Designing a nanobody against a bacterial SnoaL-like domain-containing protein

The target, a SnoaL-like domain-containing protein: MSSEQFAYKPGTEAFFNIVMEGLKGEVDTDNYWEAVDENAVFEFMYNIPGFANKIEGRQAYMDWFAGYSAVLDSADGLRVYKDADKHAVILEYAVHGVVPSTGKKYDNNFCSIAILKNRKIVHWYDYMDTMAVMLSNTPEDKK

The starting nanobody, numbered sequentially along its chain: DVQLVESGGGLVQPGGSLRLSCAASESTDGDYRMAWYRQGPGEQRELVAVILIFGVIKYADSVKGRFTISRDNAKNMVYLLMSNLRPEDTAVYYCNRNNKEPWGQGTQVTVSS

Predicted structure:
């Protein structure tokens, strides 16, 4: 298995850090990918044309995330809610960046639900503002 | 499994150009990684170029400035425009989506005088 071996840019590390802060006490590692189960499922609870709705497996999500990581400049606004009986952690946070292909600012508010088993993420649900993605990924208005 | 068919390879002189095409049997909407790889004689398959989500594109250092990857989602096509070709670019070129099997048969590119 090939693990992540090169450093992400600072903005991507900020995202990992805010998520790992939110998962403090629920996982046994400080490394985001080590906290993710090999067979974890990631679901994007929205429909954006051209974007996947579901990624199955840690490696597949790492491959997906490689593109996303290039967008991220910072993350903030963490709020955490936990349900001990269901081993669920709900994270609210914002991300900020620039979409490289359009040069447009990207700002989004997330509600992410992490489902834990054996102190690892086994399922992840993302809710966010789809218009923020659509507008930032749309080139300049027609000329 | 989605089938991928590479084409556009051939024999070309150093300094020449080729455009490789990759046709997918199903829609490429939702794909998060579309890539070209190559495998030279006696070598391991290596990543040449990749398109990721959000329009992020990356190239191997050996081809930067000479190769251009692009995609046409309406036609379910991925392209590799190769310019200023060198003998060391000689290889079988494969396209791949989402790092998943199966691999196609590839298309041979030979750069020779």
């Amino acid at each position: 298995m090939s693990s992540e071996q090169f450093a992400y840019k600072p903005g991507t590390e900020a995202f990992f850090n805010i998520v790992m802060e939110g998962l403090k006490g629920e996982v046994d590692t400080d490394n985001y990918w080590e906290a993710v189960d090999e067979n974890a499922v990631f679901e994007f609870m929205y429909n954006i044309p051209g974007f996947a709705n579901k990624i199955e497996g840690r490696q597949a999500y790492m491959d997906w995330f490689a593109g996303y990581s290039a967008v991220l400049d910072s993350a903030d606004g963490l709020r955490v809610y936990k349900d001990a009986d269901k081993h669920a952690v709900i994270l609210e946070y914002a991300v900020h960046g620039v979409v490289p292909s359009t040069g447009k600012k990207y700002d989004n508010n997330f509600c992410s639900i992490a489902i834990l088993k054996n102190r690892k993420i086994v399922h992840w649900y993302d809710y966010m503002d789809t218009m923020a993605v659509m507008l930032s990924n749309t080139p300049e208005d027609k000329k | 499994d989605v089938q991928l068919v590479e084409s556009g390879g051939g024999l070309v002189q150093p300094g020449g150009s080729l455009r490789l095409s990759c046709a997918a049997s199903e829609s490429t909407d939702g794909d998060y990684r579309m890539a070209w790889y190559r495998q030279g004689p006696g070598e391991q398959r290596e990543l040449v170029a990749v398109i990721l989500i959000f329009g992020v594109i990356k190239y191997a250092d050996s081809v930067k400035g000479r190769f251009t990857i692009s995609r046409d989602n309406a036609k379910n096509m991925v392209y590799l425009l190769m310019s200023n070709l060198r003998p060391e670019d000689t290889a079988v070129y494969y396209c791949n989506r989402n790092n998943k099997e199966p691999w196609g048969q590839g298309t041979q590119v030979t750069v020779s005088s």

However plausible they seem, all the structures and binding effects here are computed, not measured.

1. What happens if the binder's CDR2 takes I53→W and F54→D? Prediction: the variant binds far more weakly, and its position on the target is uncertain. Originally, I53 rests on the target's helical residues W64, G67 and Y68, while F54 sits among target F51, Y68, V71, V99 and N137, its backbone hydrogen-bonded to S101. Aspartate probably suits these largely nonpolar surroundings poorly, and tryptophan may crowd the helix. The starting design remains the template, the best design so far.

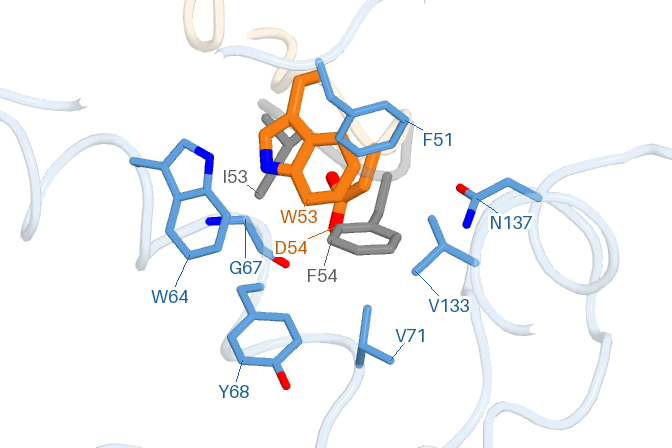
I53→W and F54→D laid onto the earlier pose near target W64, Y68 and V71, with old side chains gray, new ones orange and target residues blue. These views use one predicted model apiece and draw its polar contacts as dashes; the text counts only contacts that most of the models share.

2. What about I53→V and F54→Y at the same positions? Prediction: the pair is computed to be favorable. Valine keeps target W64 and G67 but lets go of Y68, while tyrosine retains all of phenylalanine's contacts. Preserving the ring while trimming its neighbor may ease the fit, though the contacts do not reveal which change helps. This variant becomes the template.

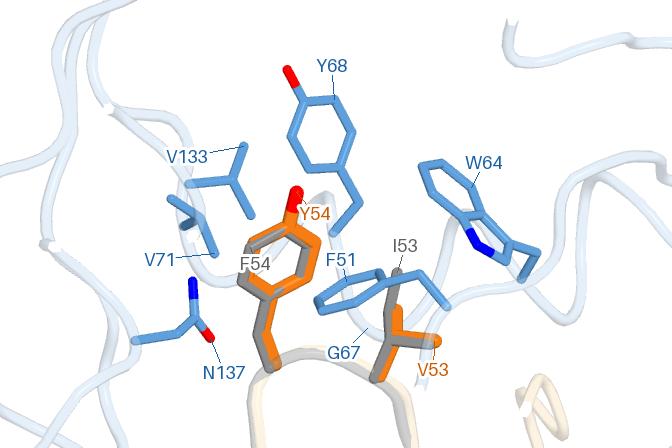
I53→V and F54→Y beside target F51, W64, G67, Y68 and V71.

3. How does the binder fare with V53→A and Y59→D in CDR2? Prediction: it binds more tightly. Alanine gives up target G67 and touches only W64. Binder Y59 grazes target M1, whereas aspartate has no lasting partner. The binder's L47 also leaves M1, and its Y54 leaves V99. These losses do not explain the gain, although a small residue at 53 may sit more comfortably against the helix. Both changes enter the template.

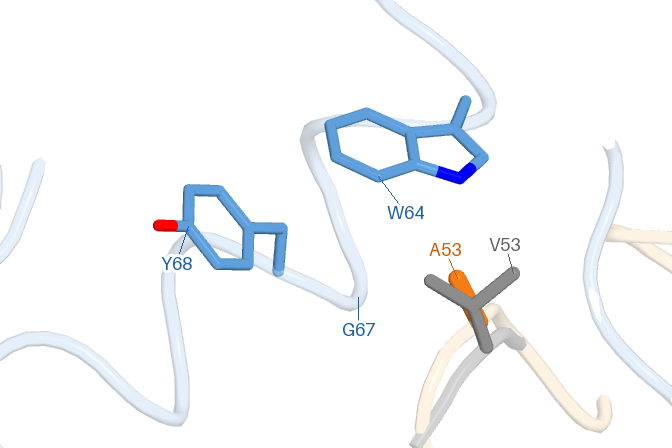
V53→A beside target W64, G67 and Y68.

4. What follows from Y32→Q in CDR1 and V56→T in CDR2? Prediction: binding is much weaker, and the binder shifts. Its Y32 lies across target I55, D63 and W64, but glutamine touches only A52. Threonine keeps target G67, adding a backbone hydrogen bond, but loses valine's contacts with A70 and P100. Binder D31 gains hydrogen bonds to G50 and W64 as D29 loses its bond to G50. The new polar contacts apparently cannot replace the lost packing, and the template stands.

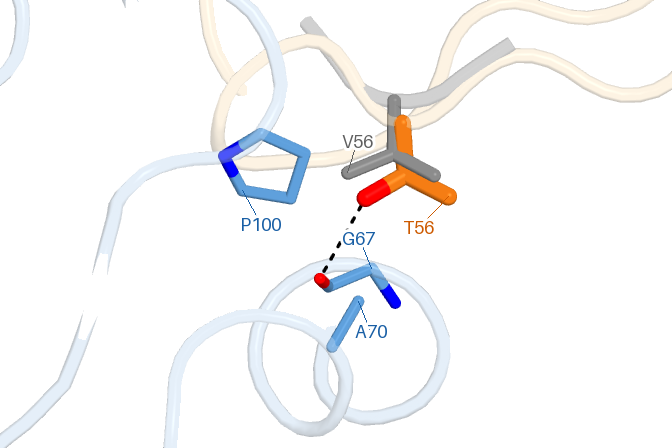
V56→T beside target G67, A70 and P100.

5. Suppose the binder takes Y32→S and Y54→E? Prediction: the combination is strongly unfavorable, with no reliable placement. Serine is too short to cover target I55, D63 and W64 as tyrosine does, and glutamate brings charge to the site beside F51, Y68 and V71. Losing either ring could account for the result, so neither change is kept.

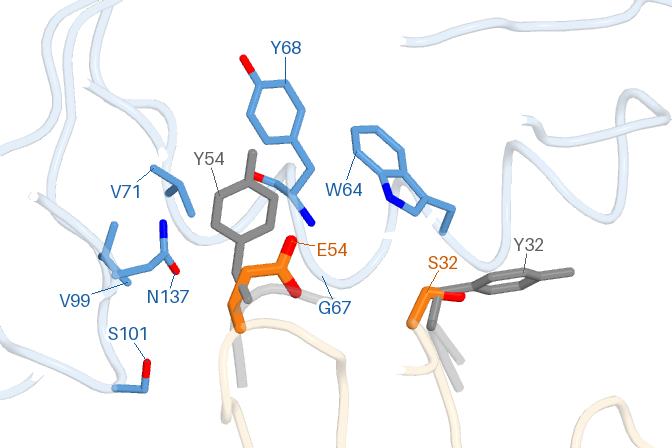
Y32→S and Y54→E laid onto the earlier pose near target W64, Y68 and V71.

6. What do G30→L in CDR1 and Y54→R in CDR2 do? Prediction: the variant binds far more weakly and has no well-defined docking position. Binder G30 only brushes the target's G50, F51 and A52 loop, and what leucine does there is unknown. Arginine at 54 fares like the acidic residues, suggesting that this site dislikes either charge, though each comes with a second change. The template stays.

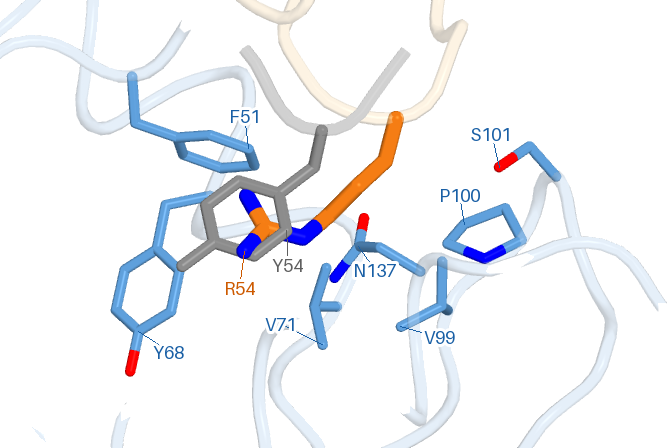
Y54→R among target F51, Y68, V71 and N137.

7. Where do Y32→L in CDR1 and G55→T in CDR2 lead? Prediction: they are computed to be highly unfavorable, leaving the complex poorly defined. Leucine is hydrophobic but lacks the flat ring that binder Y32 lays against target I55, D63 and W64. Binder G55 only skims target S101, yet a branched residue might strain the CDR2 turn. Both changes are dropped.

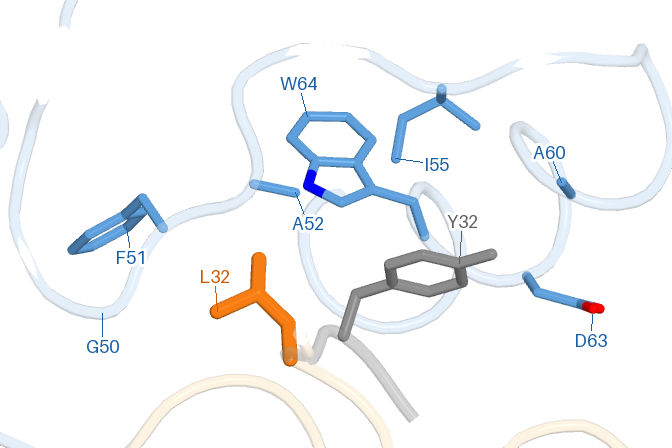
Y32→L laid onto the earlier pose near target I55, D63 and W64.

8. And D29→S in CDR1 with G55→K in CDR2? Prediction: binding weakens sharply, and no dependable arrangement emerges. Binder D29 hydrogen-bonds to the backbone of target G50, which the shorter serine may not reach. Lysine replaces a flexible glycine with a long, charged side chain near target S101. Either could be responsible, and the template is unchanged.

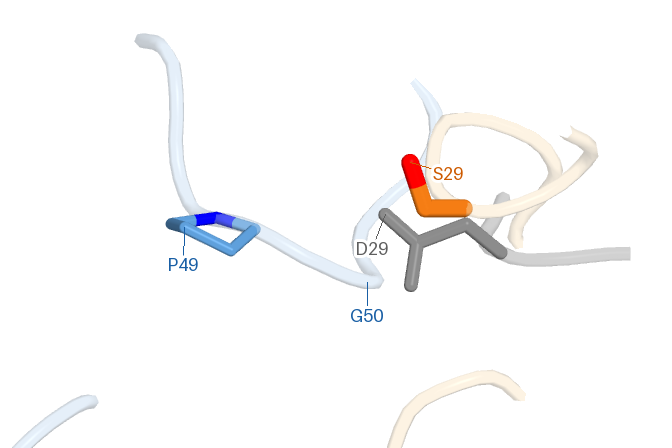
D29→S beside target P49 and G50.

9. What is the effect of L52→Y and A53→F in CDR2? Prediction: the variant binds much more weakly. Binder L52 rests on target A66 and G67; tyrosine trades G67 for D63 and a hydrogen bond to E4. Phenylalanine adds G67 to alanine's W64 contact, and binder R33 gains a salt bridge to E4. But binder Y54, while regaining V99, loses F51 and N137, and D29 loses its bond to G50. Extra bulk against the helix seems to unseat contacts elsewhere, and the template is retained.

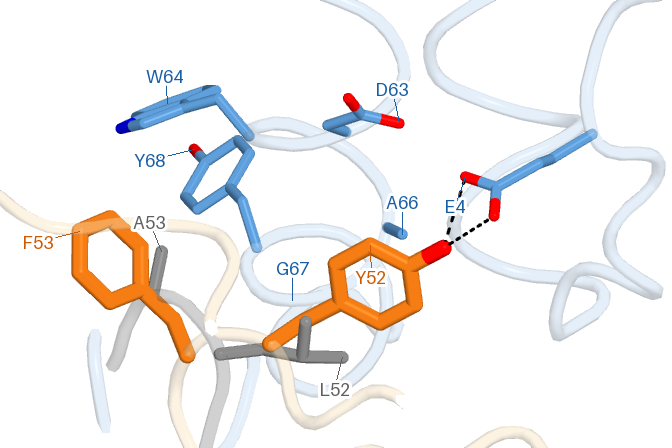
L52→Y and A53→F near target E4, D63, W64, A66 and G67.

10. How does CDR2 respond to L52→E and Y54→E? Prediction: the pair is very unfavorable, and the binder cannot be placed with confidence. The leucine covering target A66 and G67 and the ring beside Y68 and V71 both give way to carboxylates. Burying these is probably costly, particularly with the acidic target D63 nearby. Neither is carried forward.

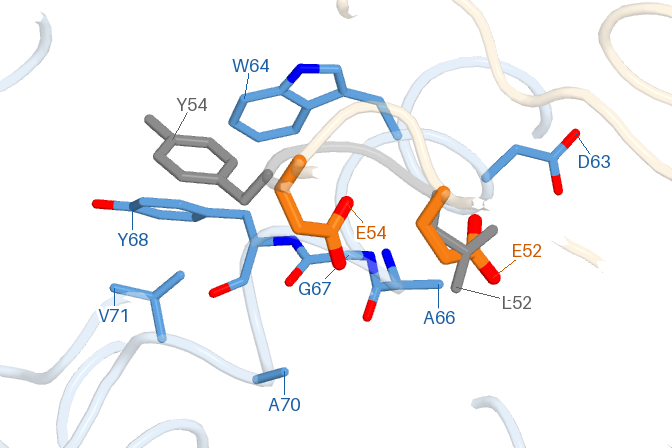
L52→E and Y54→E laid onto the earlier pose near target D63, A66, G67 and Y68.

11. What comes of G30→Q and M34→Q in CDR1? Prediction: the variant binds more tightly. Where glycine only brushes the target loop, Q30 hydrogen-bonds to the backbone of F51 and N53 and lies against A52. Binder D29 also picks up target P49. An amide suits exposed backbone, and position 34 has no persistent target contact before or after, so Q30 is the likelier contributor, though it is not tested alone. The template takes both changes.

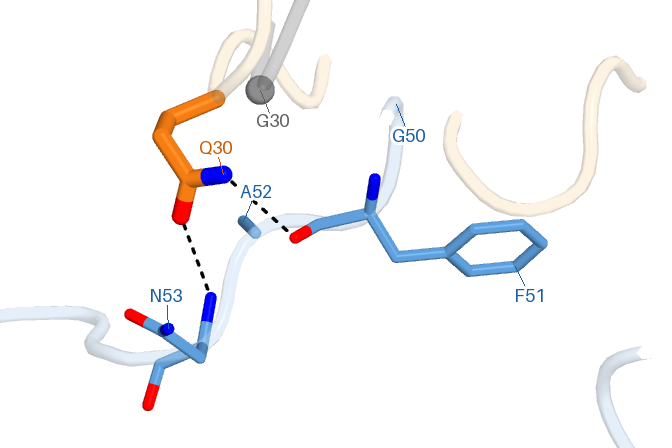
G30→Q beside target G50, F51, A52 and N53.

12. What if the binder receives R33→S in CDR1 and D59→V in CDR2? Prediction: the changes are computed to be strongly unfavorable. Binder R33 leans on target D63, a contact serine does not maintain, and binder D29 loses both P49 and G50. Neither residue at 59 engages the target steadily. Arginine may help position CDR1 beside the acidic helix residue, but an indirect effect of 59 remains possible. The template holds.

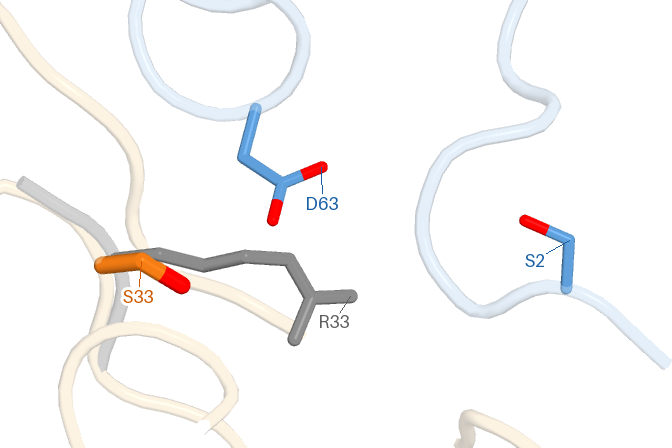
R33→S near target S2 and D63.

13. How do L52→R in CDR2 and N99→D in CDR3 play out? Prediction: binding is far weaker, with the binder displaced. Arginine keeps target A66, loses G67, and forms a salt bridge to E4 and a hydrogen bond to the D63 backbone. Binder N99 hydrogen-bonds to D63, whereas aspartate bonds to target S2 and puts a like charge near D63. Binder R33 leaves D63, and V50 and K58 leave F6. Repulsion and lost packing plausibly outweigh the salt bridge, so the template stays.

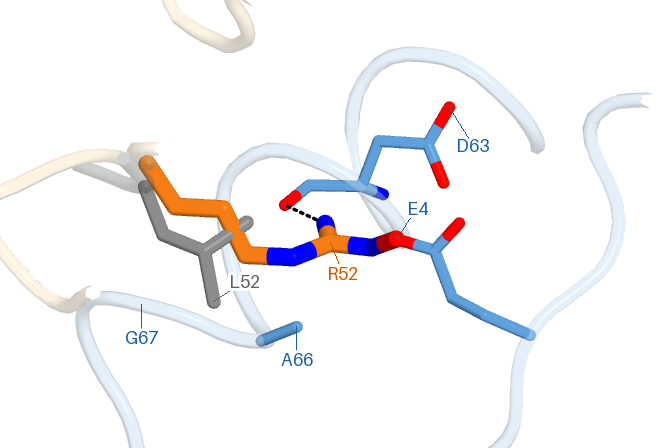
L52→R near target E4, D63, A66 and G67.

14. What happens when A53→I and Y54→F restore the original CDR2 residues? Prediction: the variant binds much more weakly than the template. Isoleucine extends beyond target W64 to G67 and Y68, phenylalanine adds V99 to tyrosine's contacts, and binder R33 forms a salt bridge with E4. These added contacts do not explain the decline. It agrees with variants 2 and 3 in favoring a small residue beside tyrosine, and the template keeps A53 and Y54.

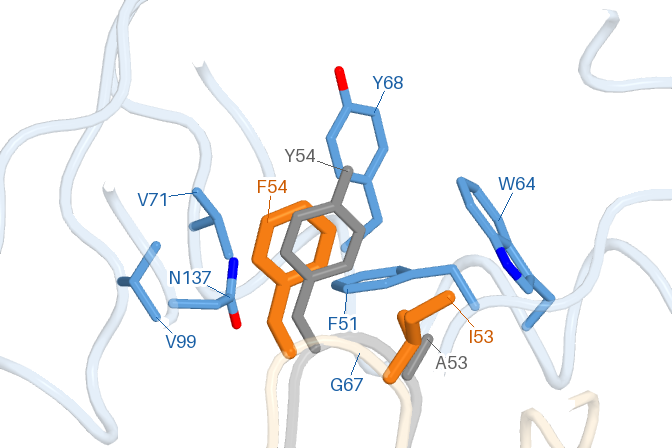
A53→I and Y54→F among target F51, W64, G67, Y68 and V71.

15. What about Y54→W and G55→A in CDR2? Prediction: binding is essentially unchanged. Tryptophan keeps target F51, Y68, V71 and N137 and reaches V99, Y106 and V133, but the backbone hydrogen bond to S101 disappears, as does binder V50's contact with F6. Alanine, like glycine, only skims S101. The site seems to accept a larger ring, with gains and losses perhaps canceling, and the template remains.

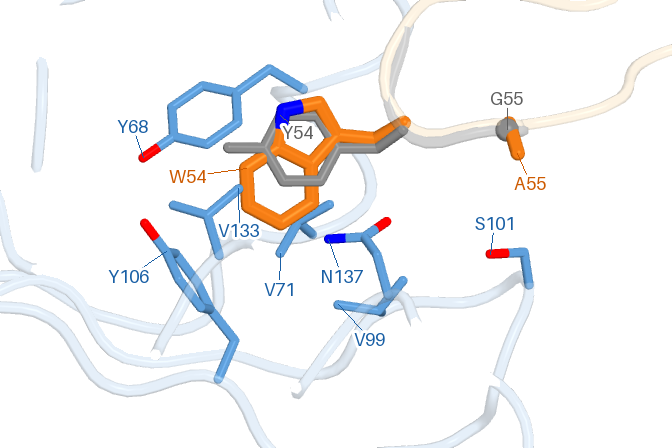
Y54→W and G55→A near target Y68, V71, S101, Y106 and V133.

16. How does the binder do with V50→F and L52→I in CDR2? Prediction: the pair is markedly unfavorable. Binder V50 sits against target F6, which the larger phenylalanine hardly reaches. Isoleucine keeps leucine's contacts with A66 and G67. The ring may fit poorly, or isoleucine's branching may disturb the loop, but these small contact differences leave the size of the drop unexplained. Neither change is kept.

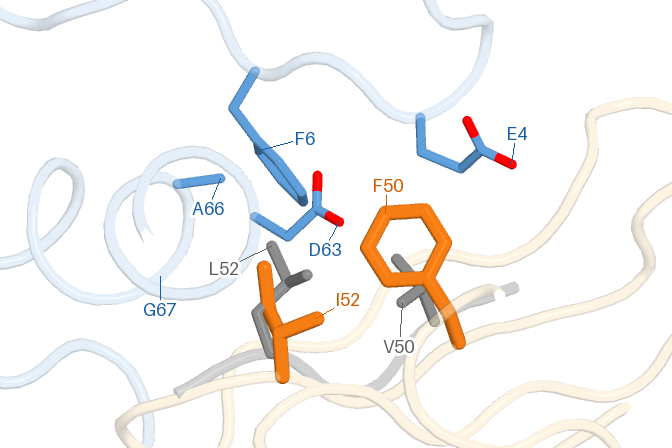
V50→F and L52→I near target F6, A66 and G67.

The best design is variant 11, which carries G30→Q, M34→Q, I53→A, F54→Y and Y59→D and is predicted to bind far more tightly than the start, with a confidently modelled interface.

Its sequence: DVQLVESGGGLVQPGGSLRLSCAASESTDQDYRQAWYRQGPGEQRELVAVILAYGVIKDADSVKGRFTISRDNAKNMVYLLMSNLRPEDTAVYYCNRNNKEPWGQGTQVTVSS

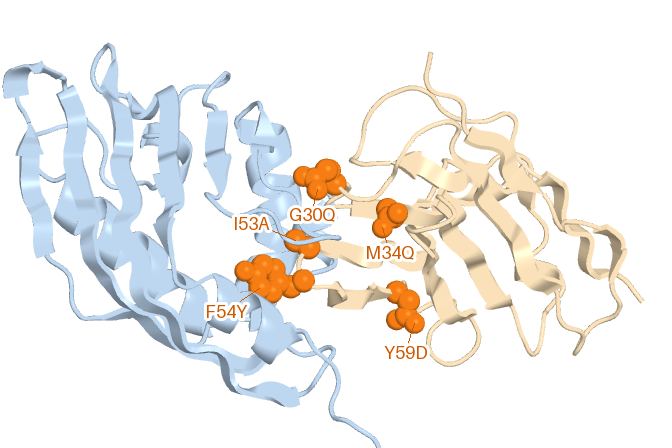
The final complex, with the target pale blue, the binder pale orange and the side chains that differ from the start as orange spheres.

What does this target want? The predictions favor an aromatic ring at binder position 54, among target F51, Y68, V71 and N137, and tyrosine at 32, across I55, A60, D63 and W64. Along the helix they favor a small residue at 53, leucine at 52 and valine at 56, with glycine or alanine at 55. The target loop from P49 to N53 suits side chains that hydrogen-bond to its backbone, here binder D29 and Q30. Binder R33 and N99 meet target D63, while V50 and K58 rest on F6.

Because changes come in pairs, individual preferences are inferences. Still, the predictions argue against charge at 52 or 54, bulk at 50 or 53, losing the ring at 32, and an acid facing target D63. Extra contacts alone do not bring tighter predicted binding.